# Minibinder variants against Bacteroidota adenylate kinase

The target was adenylate kinase from Bacteroidota.

Target sequence: MLNIILFGPPGAGKGTQSEKIIDRYNLTHIATGDLFRKHLGEGTELGNLAQKYMDAGNLVPDEVVIGMVDEKLKENKNNNGYIFDGFPRTVTQAKALDALLEEKGQPIAGMIALDVPEEELKKRIKERGKTSGRSDDQDDKKIENRIKVYQEETMPVAKYYDSQGKFVKVKGVGTINDIFENICSEIEKLKR

Starting binder sequence: SSRLAELERERAALMARLDRLIAQLLANEGGDGDYDDEIMSGIQRTMMALEENQRQYDEEAAQ

The predicted pose of the binder on its target:
């Protein structure tokens, strides 16, 4: 079983790389955006609970988010592991994820972060903005702030996995295939 | 008090932002996962701001 965490700043192309990784390694994609959309949209017990916290203006407890992940992990799927996308977002969530996977004998192999120079990210985001029409894809200051928010939110989780020898940065510059092969090279190292 | 009214207005604005972010998440079905990451980050930061707002409100109301 191969279980990896994939992170990348805005404009890094994480979604494209995730699709290629999933296809190569036969992984199941776990993303908190997808989980929240499913649970809130379907009105599941966990979705209703999360909605109740949010309606009251309260922070959704990490246990609710972890419960959504746990339910996804218990689904009867024929796969060779998981790719976690945008999760964990806190050290508490990372520890809980580690505990869930250790119970199954299938620990995280590593956290992979796409490393792209800020100027390259700005260029990619602006090019996307020509077709998206989003104002926050066209304003340098807004783009810079989005990159900064990503870096600040990712740092504690990255340090947690780095302390275990499970964190790698992958060069996110080059063609889609070049970046993909760089990621696969690091995955093969983490599998050892 | 004027401070409590200010905190209530801030809470209403934060709640409106949270509602917009949730609507954006639900509307982005099958869409770009990078946008989902940013939406989820915004939701988390908005909820943290709501928690701090409540702390300040409770402190002010206790005076």
């Amino acid at each position: 079983m191969l279980n990896i965490i994939l992170f990348g700043p805005p404009g890094a192309g994480k979604g494209t790389q995730s699709e290629k990784i999933i296809d190569r390694y036969n992984l199941t994609h776990i993303a908190t955006g997808d989980l929240f959309r499913k649970h809130l949209g379907e009105g599941t017990e966990l979705g209703n609970l999360a909605q109740k916290y949010m309606d009251a203006g309260n922070l959704v407890p990490d246990e609710v988010v972890i419960g959504m992940v746990d339910e996804k992990l218990k689904e009867n799927k024929n796969n060779n592991g998981y790719i976690f996308d945008g999760f964990p977002r806190t050290v508490t969530q990372a520890k809980a994820l580690d505990a869930l996977l250790e119970e199954k004998g299938q620990p995280i192999a590593g956290m992979i972060a796409l490393d792209v120079p800020e100027e390259e990210l700005k260029k990619r985001i602006k090019e996307r903005g020509k077709t998206s029409g989003r104002s926050d894809d066209q304003d340098d200051k807004k783009i810079e702030n989005r990159i900064k928010v990503y870096q600040e939110e990712t740092m504690p989780v990255a340090k947690y996995y780095d302390s275990q020898g499970k964190f790698v940065k992958v060069k996110g510059v080059g063609t889609i295939n070049d970046i993909f092969e760089n990621i696969c090279s690091e995955i093969e190292k983490l599998k050892r | 008090s004027s401070r409590l009214a200010e905190l209530e207005r801030e809470r209403a604005a934060l709640m409106a932002r949270l509602d917009r972010l949730i609507a954006q998440l639900l509307a982005n079905e099958g869409g770009d996962g990078d946008y989902d990451d940013e939406i989820m980050s915004g939701i988390q930061r908005t909820m943290m701001a709501l928690e701090e707002n409540q702390r300040q409100y409770d402190e002010e109301a206790a005076q």

All structures and effects on binding described here were computed, and are presumably reasonable estimates rather than measurements.

## The target's Arg37 helix and the surrounding site

The complex with the binder bearing Leu25→Glu and Arg45→Tyr was predicted to be far looser than with the starting design. In binder helix 1, Leu25 had rested against target Gly33 and Phe36. In helix 2, Arg45 had touched target Val149 and formed a salt bridge with Glu153. The variant could not be placed reliably, so its contacts were unknown. A charge on a nonpolar surface and a lost ion pair were both plausible, but inseparable, causes. The starting sequence remained the working design.

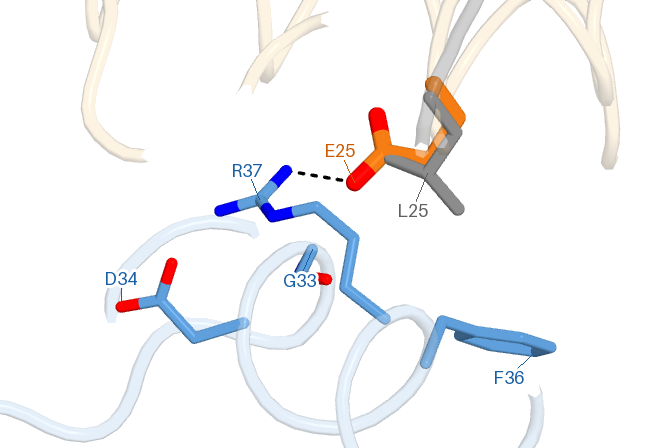
Binder Leu25→Glu beside target Gly33, Phe36 and Arg37, with the old side chain in gray, the new one in orange and target residues in blue. The close-ups each come from a single predicted structure, whose polar contacts are dashed; the text goes by what most predictions agree on, which may be fewer bonds.

Introducing Glu51→Leu was predicted to leave binding intact. In helix 2, the glutamate had lain against target Leu59, whereas the leucine only grazed Gly57. Binder Met48 picked up contact with Leu59, while binder Met15 lost Gly57. These shifts may have balanced out, and Glu51 was retained.

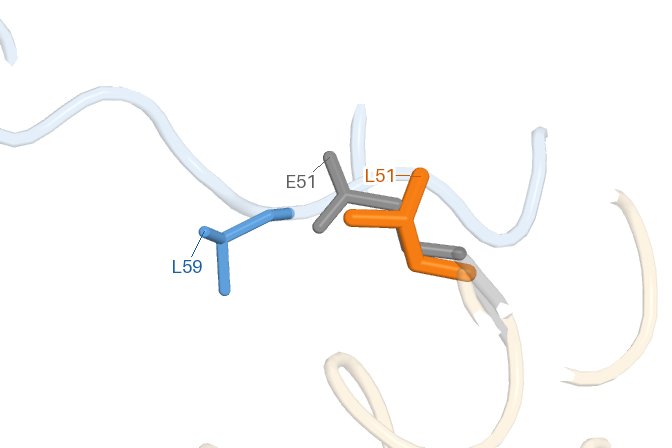
Binder Glu51→Leu beside target Leu59.

Variant Leu26→Phe was modelled as an improved binder and became the working design. From helix 1, the leucine had reached only target Arg37, but the phenylalanine also covered Leu40 and Gly41. The broader ring probably buried more nonpolar surface along this target helix, where the glycine left room for a close approach.

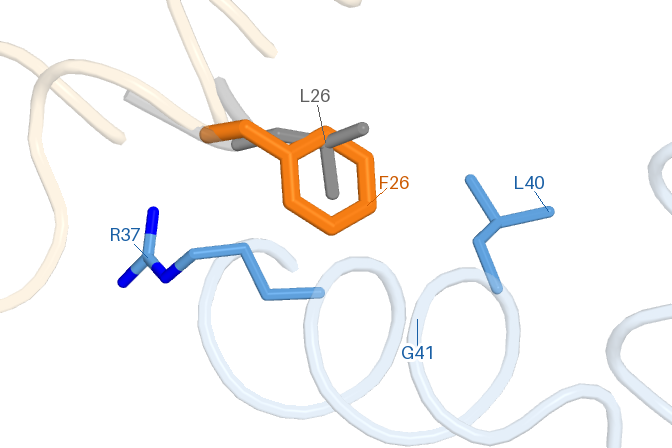
Binder Leu26→Phe with target Arg37, Leu40 and Gly41.

With Met15→Ser and Asp37→His, the complex was predicted to be much looser than with the working design. Binder Met15, in helix 1, had touched target Gly57. Binder Asp37, in helix 2, had formed a salt bridge and a backbone hydrogen bond with target Arg89, despite lying near the like-charged Asp85. No dependable binding geometry emerged for the variant. Losing the carboxylate, the methionine's packing or both could have been responsible, and neither mutation was kept.

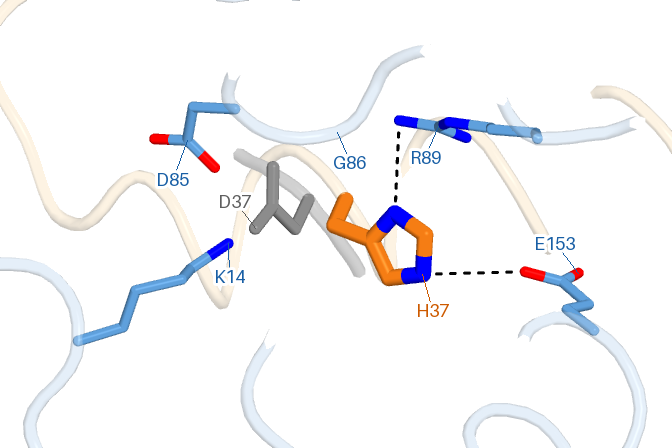
Binder Asp37→His among target Lys14, Asp85, Arg89 and Glu153.

## Binder helix 1, the loop and the start of helix 2

Introducing Arg11→Tyr left predicted binding about the same. The helix 1 arginine had hydrogen-bonded to the backbone of target Ala56, while the tyrosine merely brushed Ala56 and Gly57. That bond therefore seemed to contribute little. Arg11 stayed.

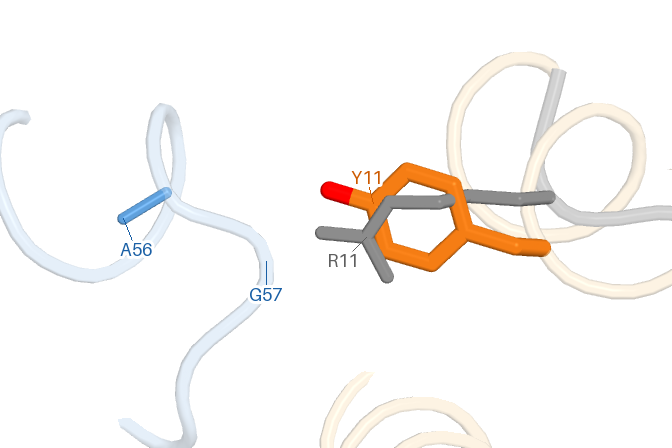
Binder Arg11→Tyr near target Ala56 and Gly57.

The variant combining Glu29→Pro and Glu38→Asp was modelled as a compromised binder and was set aside. In the binder's loop, the proline gave up most of Glu29's contact with target Arg37. In helix 2, Asp38 preserved the packing against target Pro10 and the salt bridge to Arg146, but lay near the negative Asp137. Binder Asp34 lost its bonds to target Lys14 and Gly15 while gaining one to the Gly11 backbone, and binder Met40 lost target Thr32. A stiffer loop or charge repulsion might have contributed, but this variant could not distinguish them.

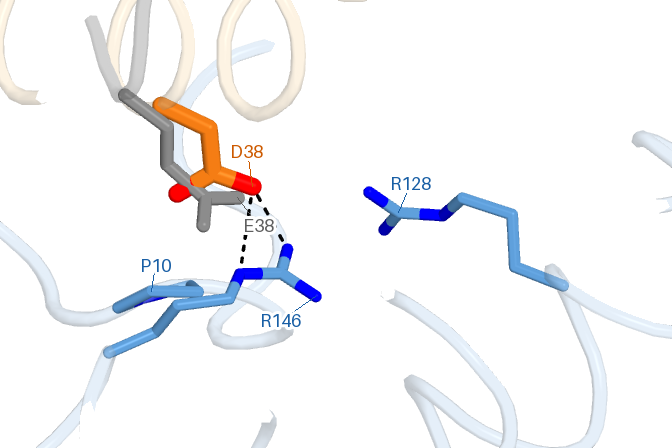
Binder Glu38→Asp with target Pro10, Arg128 and Arg146.

The complex bearing Tyr35→Asn was predicted to be about as tight as that of the working design. Early in helix 2, the tyrosine's packing against target Arg134 gave way to a hydrogen bond, and binder Glu38 gained a salt bridge to the same arginine. Polar contacts apparently made up for the ring. The mutation was not adopted.

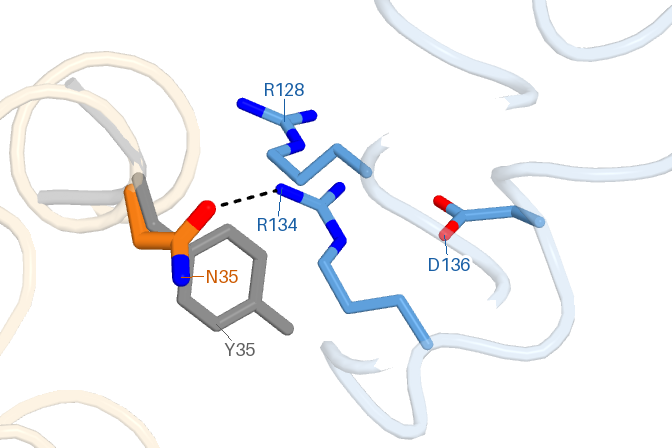
Binder Tyr35→Asn near target Arg128, Arg134 and Asp136.

Introducing Leu25→Trp was predicted to lower binding sharply. The tryptophan kept the leucine's contacts with target Gly33 and Arg37 and added Phe36 and Leu40. Elsewhere, binder Met48 gained target Leu59, but binder Leu18, Phe26 and Asp34 lost target Met54, Gly41 and Lys14, respectively. The bulky indole probably shifted the binder, gaining local contact at the expense of the wider fit. Leu25 was retained.

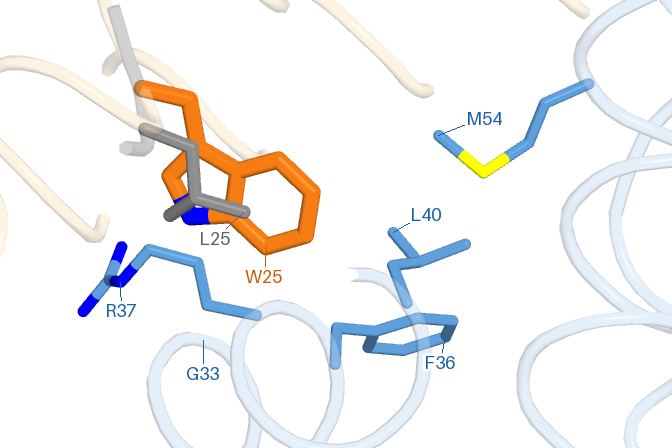
Binder Leu25→Trp among target Gly33, Phe36, Arg37, Leu40 and Met54.

The variant carrying Met15→Phe and Tyr35→Leu behaved as an improved binder in the predictions, and both mutations entered the working design. Phe15 lay across target Asp55 as well as Gly57, whereas Leu35 touched target Arg134 more lightly than the tyrosine had. Binder Met47 and Glu51 also gained target Asn58, and binder Met48 gained Leu59. Closer packing around this target loop offered a plausible explanation, although neither mutation could be credited alone.

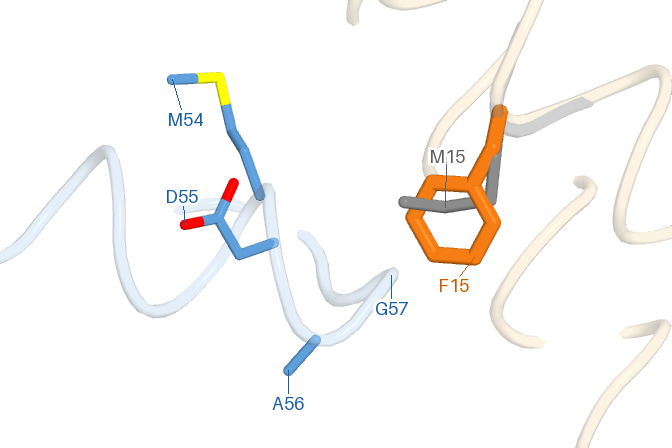
Binder Met15→Phe beside target Met54, Asp55, Ala56 and Gly57.

## Along binder helix 2

With Ser41→Thr, the computed complex was neither tighter nor looser. The serine had hydrogen-bonded to target Glu153, and the threonine bonded to Arg89 instead. Binder Asp32 lost its salt bridge to target Arg128, and binder Met40 lost target Thr32. A hydroxyl can donate or accept a hydrogen bond, which may explain why either partner served. Ser41 was kept.

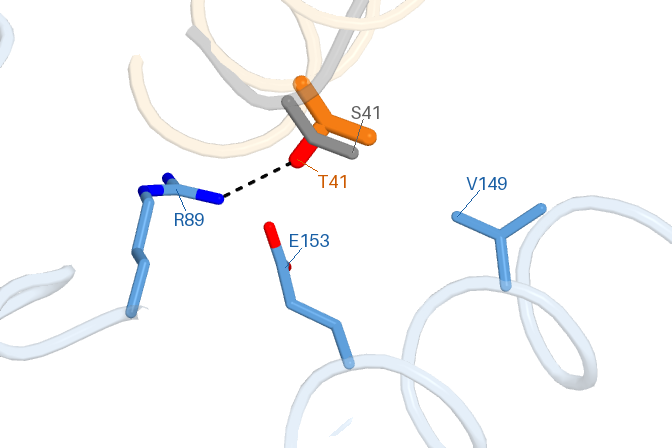
Binder Ser41→Thr with target Arg89, Val149 and Glu153.

Introducing Glu38→Asp alone was predicted to leave binding intact. The shorter side chain kept salt bridges to target Arg128 and Arg146, but left Pro10 and lay near Asp137. Binder Met40 again lost target Thr32. This tolerance suggested that the earlier loss with Glu29→Pro came from the proline or the combination, although the working design had since changed. Glu38 remained.

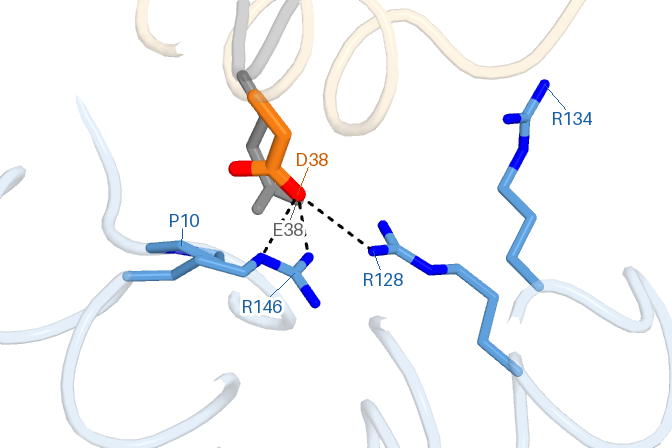
Binder Glu38→Asp among target Pro10, Arg128, Arg134 and Arg146.

Variant Met47→Leu was modelled as a stronger binder and became the working design. The leucine maintained contact with target Met54, Asn58 and Leu59 and added Gly57, although binder Met40 lost target Thr32 here too. Branched and less flexible than methionine, leucine may have fitted this loop more snugly and lost less freedom on binding.

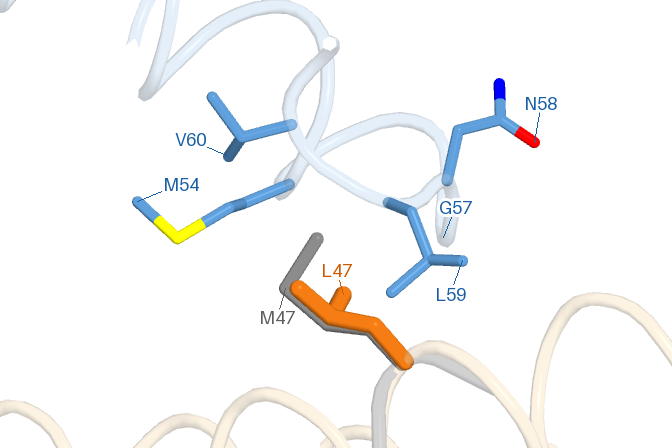
Binder Met47→Leu with target Met54, Gly57, Asn58, Leu59 and Val60.

The complex bearing Ile43→Met was predicted to be no different in strength. Both side chains only skimmed target Met54, so the position probably lay too far from the surface for this exchange to matter. Ile43 stayed.

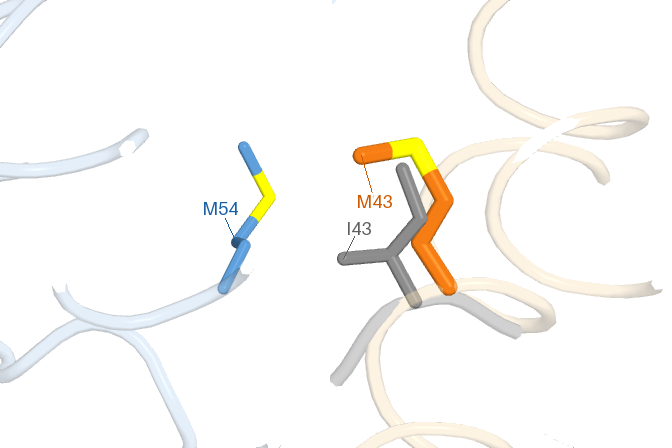
Binder Ile43→Met near target Met54.

## Side chains facing target Arg146 and Arg37

Introducing Glu38→Tyr left computed binding essentially unchanged. The glutamate had touched target Pro10 and paired with Arg146, but also sat near the negative Asp136. The tyrosine instead lay against Arg146. Binder Asp34 meanwhile traded target Lys14 and Gly15 for Arg128 and Gly11. Ring packing and reduced repulsion may have offset the lost ion pair. The mutation was not carried forward.

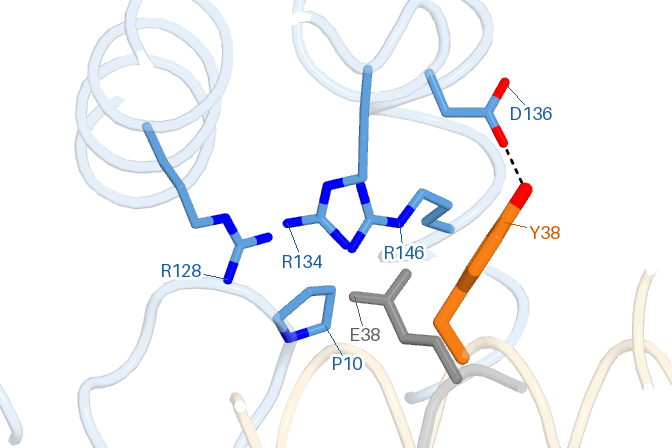
Binder Glu38→Tyr among target Pro10, Arg128, Asp136 and Arg146.

Variant Glu29→Asp was modelled as equivalent to the working design and was not adopted. The loop aspartate stayed against target Arg37 and added a salt bridge to it. The contacts did not explain why this brought no benefit.

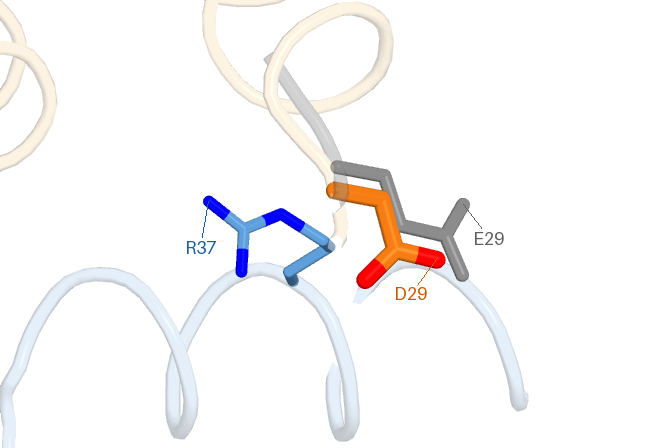
Binder Glu29→Asp beside target Arg37.

## The whole interface

The best design carried Met15→Phe, Leu26→Phe, Tyr35→Leu and Met47→Leu. Its interface was modelled with confidence, and it was predicted to bind far better than the starting design.

Final binder sequence: SSRLAELERERAALFARLDRLIAQLFANEGGDGDLDDEIMSGIQRTLMALEENQRQYDEEAAQ

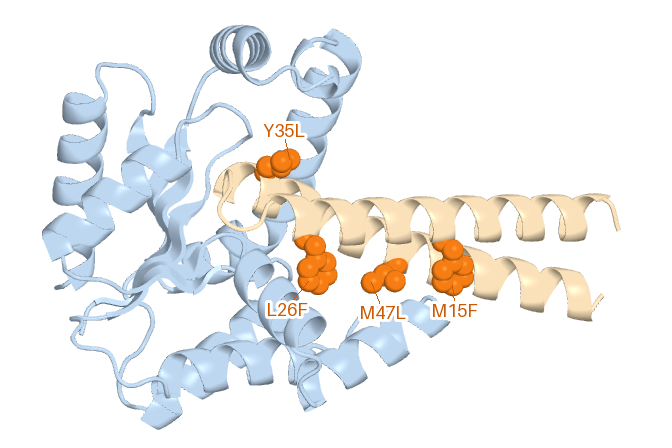
The final complex, with the target in pale blue, the binder in pale orange and side chains that differ from the start as orange spheres.

The predictions favored well-fitted nonpolar side chains on two target surfaces. Along the target helix from Gly33 to Gly41, they favored leucine at binder position 25 and phenylalanine at 26. Around target Met54 to Leu59, they favored leucine at binder position 47, alongside Leu18, Ile22 and Phe15, the last tested only together with Leu35.

Acidic binder residues supplied the main charge pairing: Asp34 with target Lys14, Asp36 with target Arg37, and Asp37 with target Lys14 and Arg89. Binder positions 11, 35, 38, 41, 43 and 51 tolerated the single mutations tried, and position 29 accepted either acid. The predictions argued against the bulk of tryptophan at 25. Less certainly, because these mutations came in pairs, they also disfavored a negative charge at 25, serine at 15, proline at 29, and the loss of binder Asp37 or Arg45.